Scientist: A tryptophan stands out among the strands of our target, an ester cyclase from Enterobacterales, in a site that mixes hydrophobic and charged side chains.

The target is: MTRLRGFSPQFDSIQQFILTLTHVVWEQKDIGQLADFYAMPVVFTTPEKQLHELSQFMRLTLEAMHSFPQRAVLTEDILCSQNPGDEYYAAQRTVARIQHQGEGFFGPPTGKNVWVRTWADRICVDGAVRQEWLLQDRAAIVAQLGLDVREFAVNLATMRQQLGVEMVSAETRLC

The starting minibinder is: SPSREEKYRLLFRLHSKLFEIDEDEDGDLTEEEKEEKRKEAMEAVRKVMRSRGLNPDFTYVRFRR

Here is the predicted structure of the unmutated complex.
């Protein structure tokens, strides 16, 4: 493994950087440390939207943690490569057990435990994530919570219209 | 946008091929057959990486089975 360049000396590899980020932010819920792992500006892309400020991602993270405060996150694999300019690409797959204990995106709390996979592809430069593509298997969450997938999609469209958010195609959501 | 859809399609294709590197759902494959499937999956991953403009010379680590 080529020596990691441009990162804090505590990190020996891009894999270690990704694992530490995952543990600190997503397991320990230390949202204040997001700025230690992410650049300003940063681009976050989900199937529904693209966010260009770390503060927007912080808000989404806090909402997710309110809905599912009990989290156990395991990394299943990491693929990485180094591009010219000390640019690091890392593709990570995680699986998490989370418990639905708060009001949020999936409605009133159900108390149920669910297992969900998340895929994150990242471009990292100068010790920080510059771009990130996130995908979470939301259909699996809906099903495990015991919600009707079709009814939930209708309720989501109504809620988005009331909040004025842009609607994303069904094909994009299934990615 | 079409760019966003294309990137997610490539992301899924990459992760799908990574699953094939170590998956043996039936347990019927010989070690030689597993190695052949691994080589094919690795090459498929390199193709996806090249199509995304990424360095196909990658390192892959699996933590959980």
């Amino acid at each position: 493994m080529t020596r990691l360049r441009g990162f804090s000396p505590q990190f020996d590899s891009i894999q270690q950087f990704i694992l530490t980020l995952t543990h600190v932010v997503w397991e320990q819920k230390d949202i204040g440390q997001l700025a230690d792992f992410y650049a300003m500006p940063v681009v976050f892309t989900t199937p529904e939207k693209q966010l260009h400020e770390l503060s927007q991602f912080m808000r989404l993270t806090l909402e997710a943690m309110h809905s599912f405060p009990q989290r156990a996150v395991l990394t299943e694999d990491i693929l990485c490569s180094q591009n010219p300019g000390d640019e690091y690409y890392a593709a990570q797959r995680t699986v998490a057990r989370i418990q639905h204990q708060g009001e949020g995106f999936f409605g009133p709390p159900t108390g149920k435990n669910v297992w969900v996979r998340t895929w994150a592809d990242r471009i990292c430069v100068d010790g920080a994530v510059r771009q990130e593509w996130l995908l979470q298997d939301r259909a699996a969450i809906v099903a495990q919570l015991g919600l009707d997938v079709r009814e939930f999609a209708v309720n989501l469209a109504t809620m988005r219209q009331q909040l004025g958010v842009e609607m994303v195609s069904a094909e994009t959501r299934l990615c | 946008s079409p760019s966003r859809e294309e990137k997610y399609r490539l992301l899924f294709r990459l992760h799908s091929k990574l699953f094939e590197i170590d998956e043996d759902e039936d347990g019927d494959l010989t070690e030689e057959e597993k190695e052949e499937k691994r080589k094919e999956a690795m090459e498929a991953v390199r193709k996806v990486m090249r199509s995304r403009g990424l360095n196909p010379d990658f390192t892959y680590v699996r933590f959980r089975r």

How do they meet?

Colleague: The binder's first helix lies across that tryptophan, target W119, while a binder strand pairs with the target's backbone at E76, I78 and C80. Structures and outcomes alike are computed rather than measured, with each effect judged by comparing predicted interfaces. Each mutant is compared with the parent, the best binder so far.

Scientist: What does P2→S/S16→R do in the first helix?

Colleague: It ranks higher and becomes the parent. Position 2 has no steady contact either way, but R16 reaches target W119 and L135, which serine did not. Arginine's length plausibly helps, although the binder also shifts and neither swap is made alone.

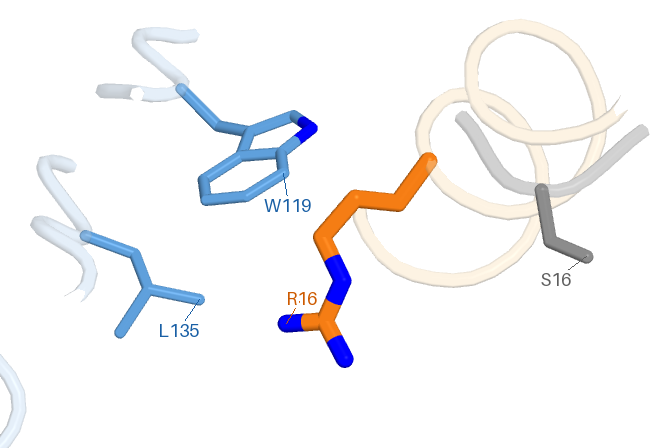
S16→R beside target W119 and L135, with the old side chain gray, the new one orange and target residues blue. These views use one predicted model apiece and draw its polar contacts as dashes; the text goes by what most predictions agree on, which may be fewer bonds.

Scientist: And R16→M at that same position?

Colleague: That scores below the parent, so R16 stays. Methionine keeps target W119 but loses L135, and the binder moves, taking its F19 off target D77 and L79. Arginine's longer reach or charged tip may suit this spot better than a purely hydrophobic chain.

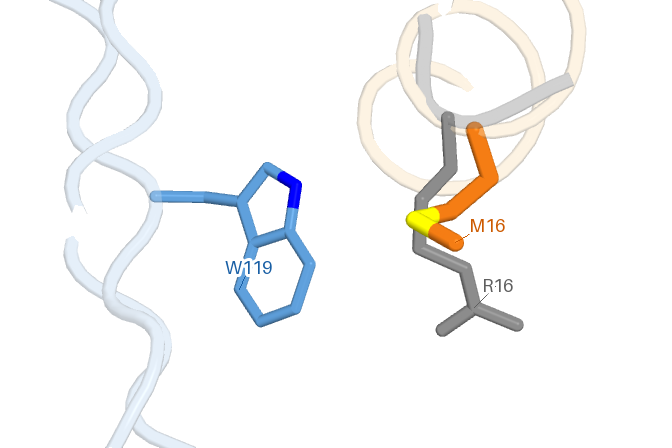
R16→M near target W119, with the old binder laid onto the new pose.

Scientist: How about F19→M/Y60→M, one in the helix and one in the strand?

Colleague: The pair is predicted to bind worse. M19 retains target D77, A91 and R93 but gives up L79 and Q92. M60 loses tyrosine's hydrogen bond to target D77 and its contact with L79. Flat rings probably cover these strands better than flexible chains, though either swap could be responsible.

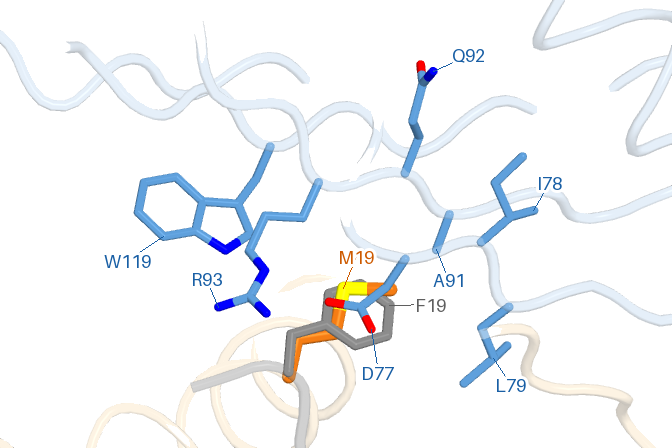
F19→M among target D77, L79, A91, Q92 and R93.

Scientist: What happens with D22→A, further along the helix?

Colleague: It ranks far lower. D22 only grazes target R93, and alanine has no lasting contact, while binder F19 loses target L79, A91 and Q92. The acid may help position the helix near that arginine, but so faint a contact hardly explains the size of the drop.

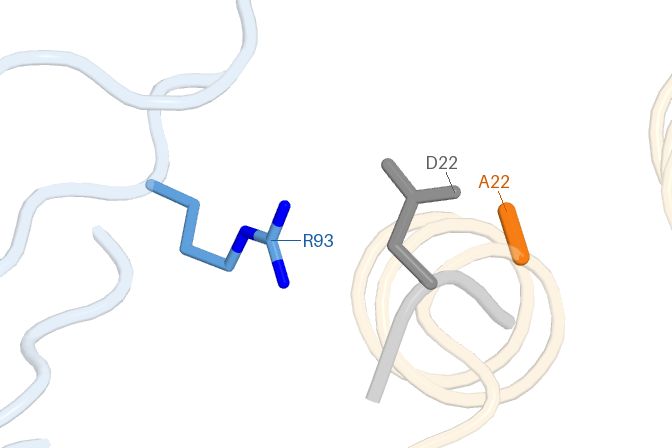
D22→A shown with target R93.

Scientist: And K7→A/F63→Y, in the helix and strand respectively?

Colleague: This mutant scores above the parent, and both swaps carry forward. Neither K7 nor A7 holds a steady contact. Y63 does what phenylalanine did, resting against target L19 and T75 through I78 and pairing with E76's backbone. Elsewhere, binder Y8 gains a hydrogen bond to target E87, and binder F12 reaches target L134. The swapped residues' own contacts don't explain the gain.

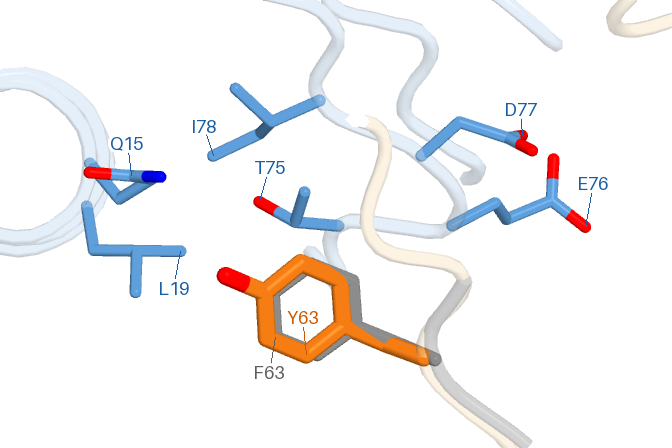
F63→Y beside target L19, T75, E76, D77 and I78.

Scientist: What comes of Y8→L/F19→K, both in the first helix?

Colleague: Predicted binding is worse. Y8 hydrogen-bonds to target N83 and E87 and lies against Y89, I123 and W133. Leucine's side chain cannot make those bonds, and in a shifted pose it sits by target D121, W133 and L134. K19 loses all of phenylalanine's contacts, perhaps because a positive charge is unwelcome beside target R93.

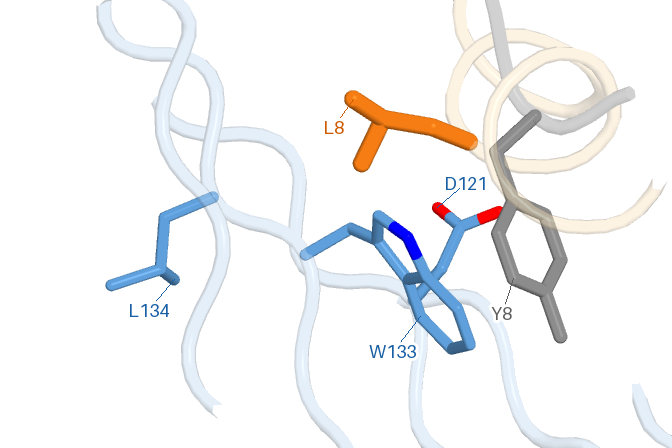
Y8→L near target D121, W133 and L134, with the old binder laid onto the new pose.

Scientist: How does F12→V/T59→L fare?

Colleague: It scores far below the parent, and its placement is too uncertain to read contacts from. In the parent, helix residue F12 covers target W119, D121, W133, L134 and L135, while strand residue T59 pairs with the backbone of target C80. Valine may be too small for that patch, and leucine favors strands less than threonine does, but the two effects can't be separated.

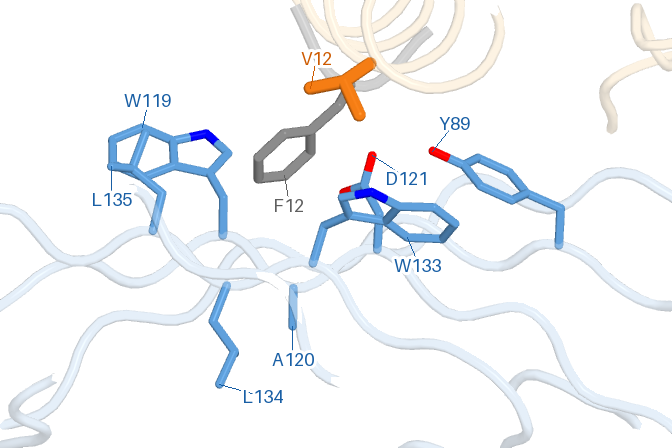
F12→V shown with target W119, D121, W133, L134 and L135.

Scientist: What about Y8→W/V61→M?

Colleague: That ranks far lower. In the strand, M61 preserves valine's backbone bond to target I78. In the helix, W8 keeps only target W133, losing the hydrogen bonds to N83 and E87, and binder R4 loses its salt bridge to target E87. The lost contacts suggest the bulkier ring fits poorly, though methionine could contribute too.

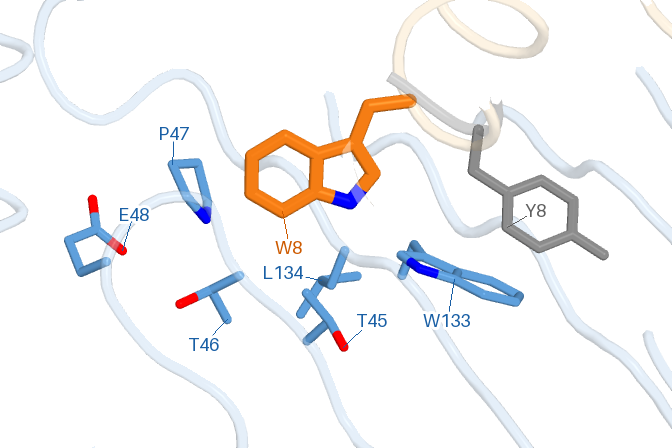
Y8→W near target T45 through E48, W133 and L134, with the old binder laid onto the new pose.

Scientist: And F58→T, in the loop before the binder's strand?

Colleague: It is predicted to bind worse. Both residues touch target L79, and binder M42 even gains a contact there. Threonine presumably buries that leucine less well than a phenyl ring, though no lost contact accounts for the result.

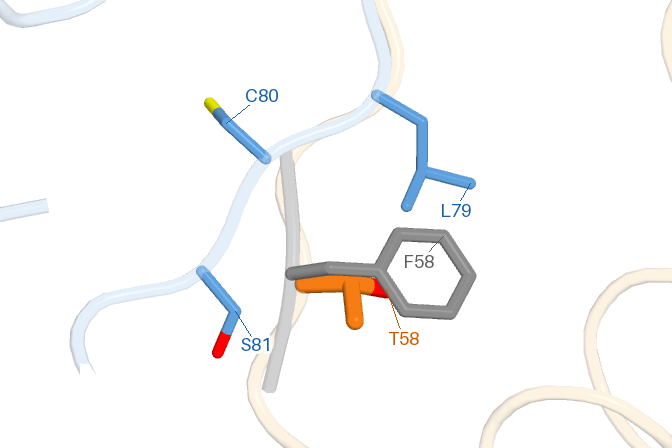
F58→T beside target L79, C80 and S81.

Scientist: Suppose it comes with a strand swap, as F58→T/Y60→E?

Colleague: Then the mutant scores far below the parent. The binder shifts, and neither position keeps a steady contact, so both let go of target L79 and the bond from position 60 to target D77 disappears. Since F58→T alone costs less, glutamate appears to add harm here, plausibly by replacing a ring with a negative charge beside that aspartate.

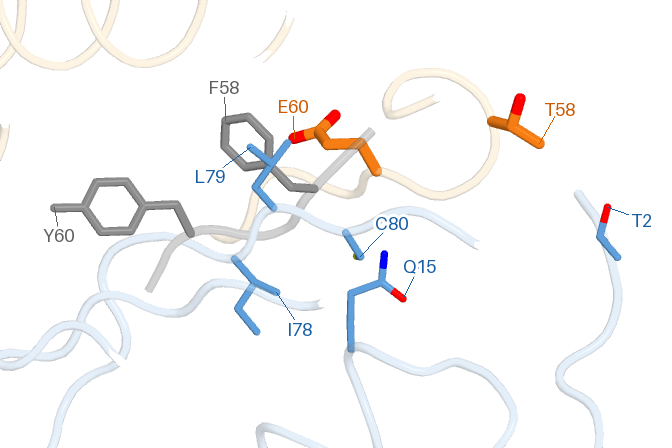
F58→T/Y60→E near target I78, L79 and C80, with the old binder laid onto the new pose.

Scientist: Where does R4→Y/T59→L land?

Colleague: It ranks far lower, with no reliable placement on the target. Tyrosine cannot reproduce the salt bridge from helix residue R4 to target E87. Both mutants carrying T59→L lack a trustworthy pose, which casts suspicion on leucine opposite target C80, but each has a second swap that could be the cause.

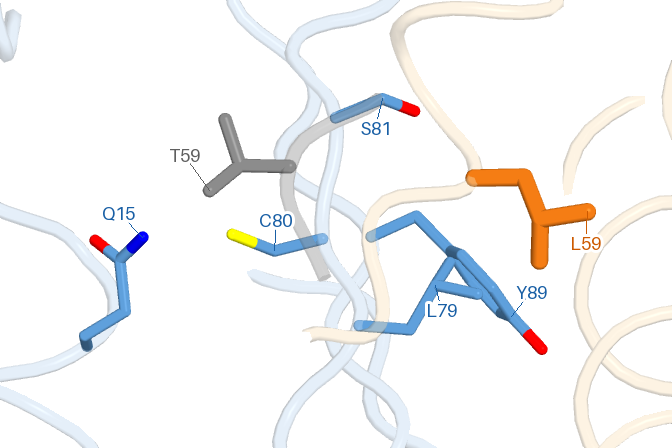
T59→L near target L79, C80 and S81, with the mutant laid onto the parent's pose.

Scientist: What does H15→R/E20→L do in the first helix?

Colleague: It is expected to bind far worse. H15 touches target A91 and hydrogen-bonds to D121. R15 keeps target A91, makes a salt bridge with D121, and adds W119 and a bond to Q92's backbone. Meanwhile, L20 loses glutamate's contact with target W119, and binder F12 loses target L134. Arginine's contacts look attractive, so these changes don't readily explain such a large fall.

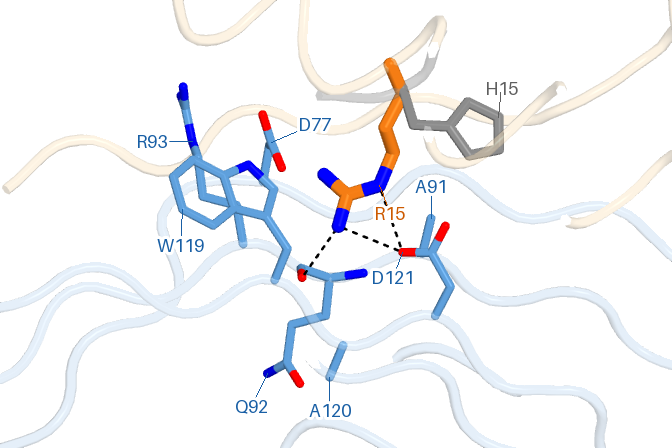
H15→R among target A91, Q92, W119 and D121.

Scientist: And L18→W/D57→T, in the helix and loop?

Colleague: That scores far below the parent. Position 18 trades a glancing touch on target L79 for one on D77. D57 only brushes target S81, whereas T57 bonds to it through its own backbone. Binder F58 gains target S81 and Y89 as binder M49 loses the latter. Tryptophan may be too bulky, but the contacts leave the cause unclear.

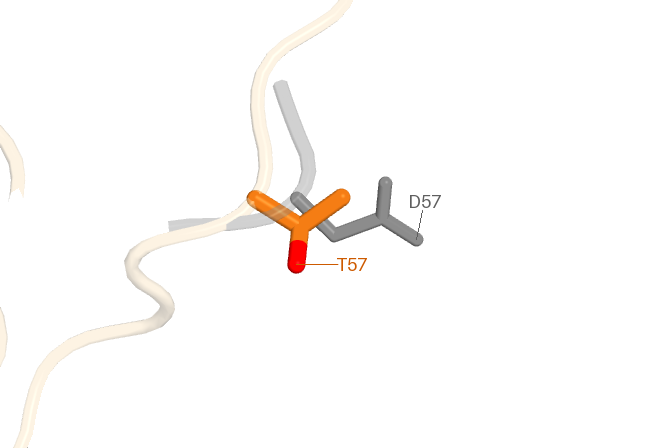
D57→T, with no target residue close enough to be drawn.

Scientist: How about Y8→V/F19→R?

Colleague: This one ranks far lower. V8 touches target D121 and W133 without tyrosine's hydrogen bonds. R19 keeps only target R93 from phenylalanine's patch and brings its positive charge close to both R93 and R117. The pose moves, and binder H15 loses its bond to target D121. Repulsion and the loss of two rings could all contribute.

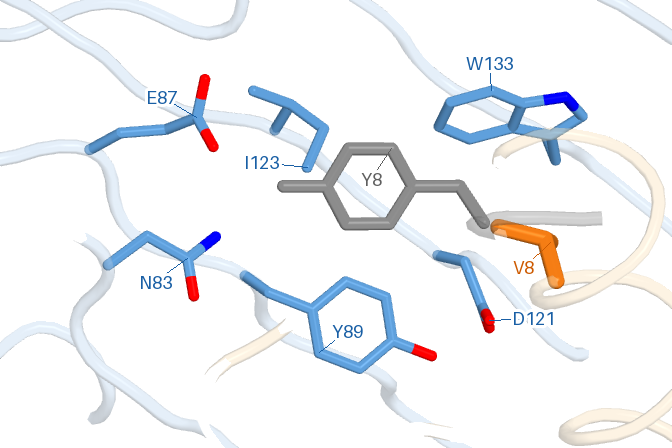
Y8→V shown with target N83, E87, Y89, D121, I123 and W133.

Scientist: What about E23→Q alone, in the same helix?

Colleague: It is predicted to bind better and becomes the parent. E23 forms salt bridges with target R93 and R117, while Q23 merely skims R117. The binder settles differently: its Y8 gains packing against target N83 and its L11 reaches target L79, while its Y8 and F12 leave target W133, and F12 also leaves target W119. Giving up the salt bridges may permit a better overall fit.

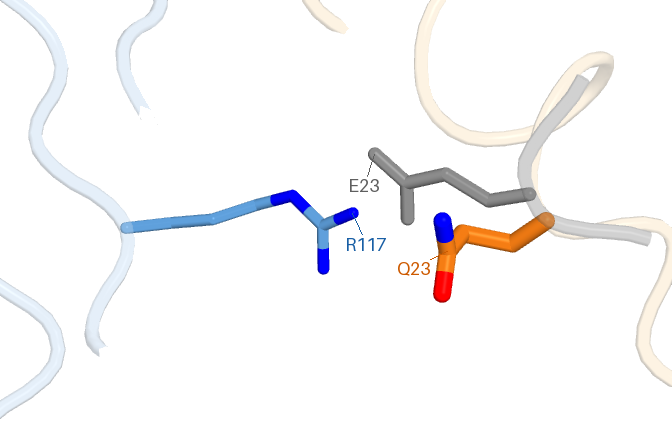
E23→Q near target R117, with the old binder laid onto the new pose.

Scientist: What follows from L11→M/Y60→F?

Colleague: It scores about level with the parent, which stays. In the helix, M11 keeps target L79 and Y89 and adds S81. In the strand, F60 loses the hydrogen bond to target D77 but still lies against D77 and L79. The ring may therefore matter more than its hydroxyl, unless the swaps offset each other.

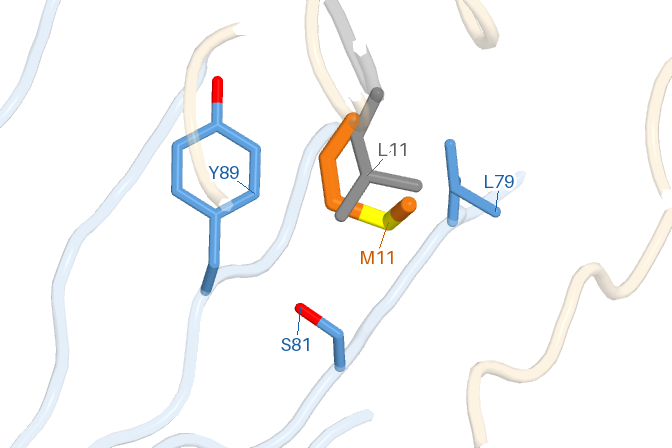
L11→M beside target L79, S81 and Y89.

Scientist: And R9→S/N55→Y?

Colleague: The ranking is essentially unchanged, and neither swap is kept. Helix position 9 has no steady contact before or after. Loop position 55 exchanges a hydrogen bond to target Q82's backbone for contact with P84, and binder R16 gains a salt bridge to target D121. These changes may roughly balance.

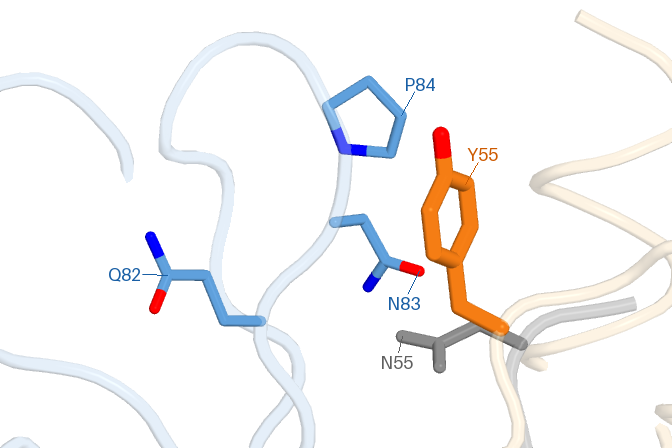
N55→Y beside target Q82, N83 and P84.

Scientist: Which design is best overall?

Colleague: The one carrying P2→S/K7→A/S16→R/E23→Q/F63→Y. It ranks far higher than the start, and its interface is predicted with confidence.

Its sequence is: SSSREEAYRLLFRLHRKLFEIDQDEDGDLTEEEKEEKRKEAMEAVRKVMRSRGLNPDFTYVRYRR

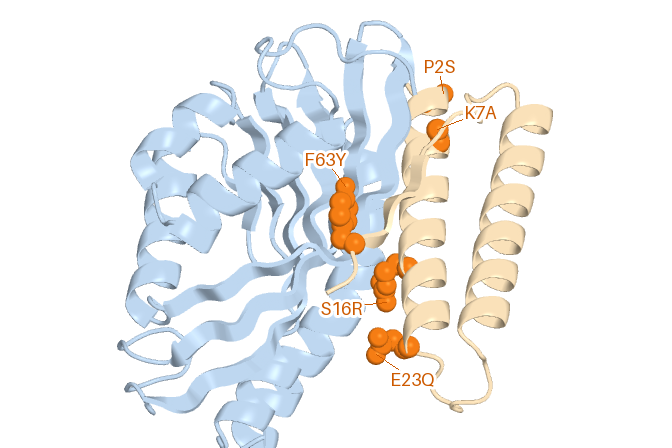
The whole final complex, with the target pale blue, the binder pale orange and side chains that differ from the start as orange spheres.

Scientist: So what does this target want from a binder?

Colleague: The predictions favor a strand whose T59, V61 and Y63 pair with the backbone of target C80, I78 and E76. They also favor hydrophobic cover for target L79, supplied by binder L11, L14 and aromatic rings at 58 and 60.

Along the helix, the preferred design has R4 and Y8 engaging target E87, H15 bonding to target D77, F19 against target R93, R117 and W119, and an acid at 22 for target R93. Neutral glutamine beats glutamate at 23. Arginine beats methionine at 16, though it has no steady contact in the final pose.

The predictions argue against threonine at binder position 58, an acid at 60 and alanine at 22. With less certainty, because the swaps come in pairs, they also discourage replacing Y8, shrinking F12, enlarging H15 or L18, a positive charge at 19 and leucine at 59.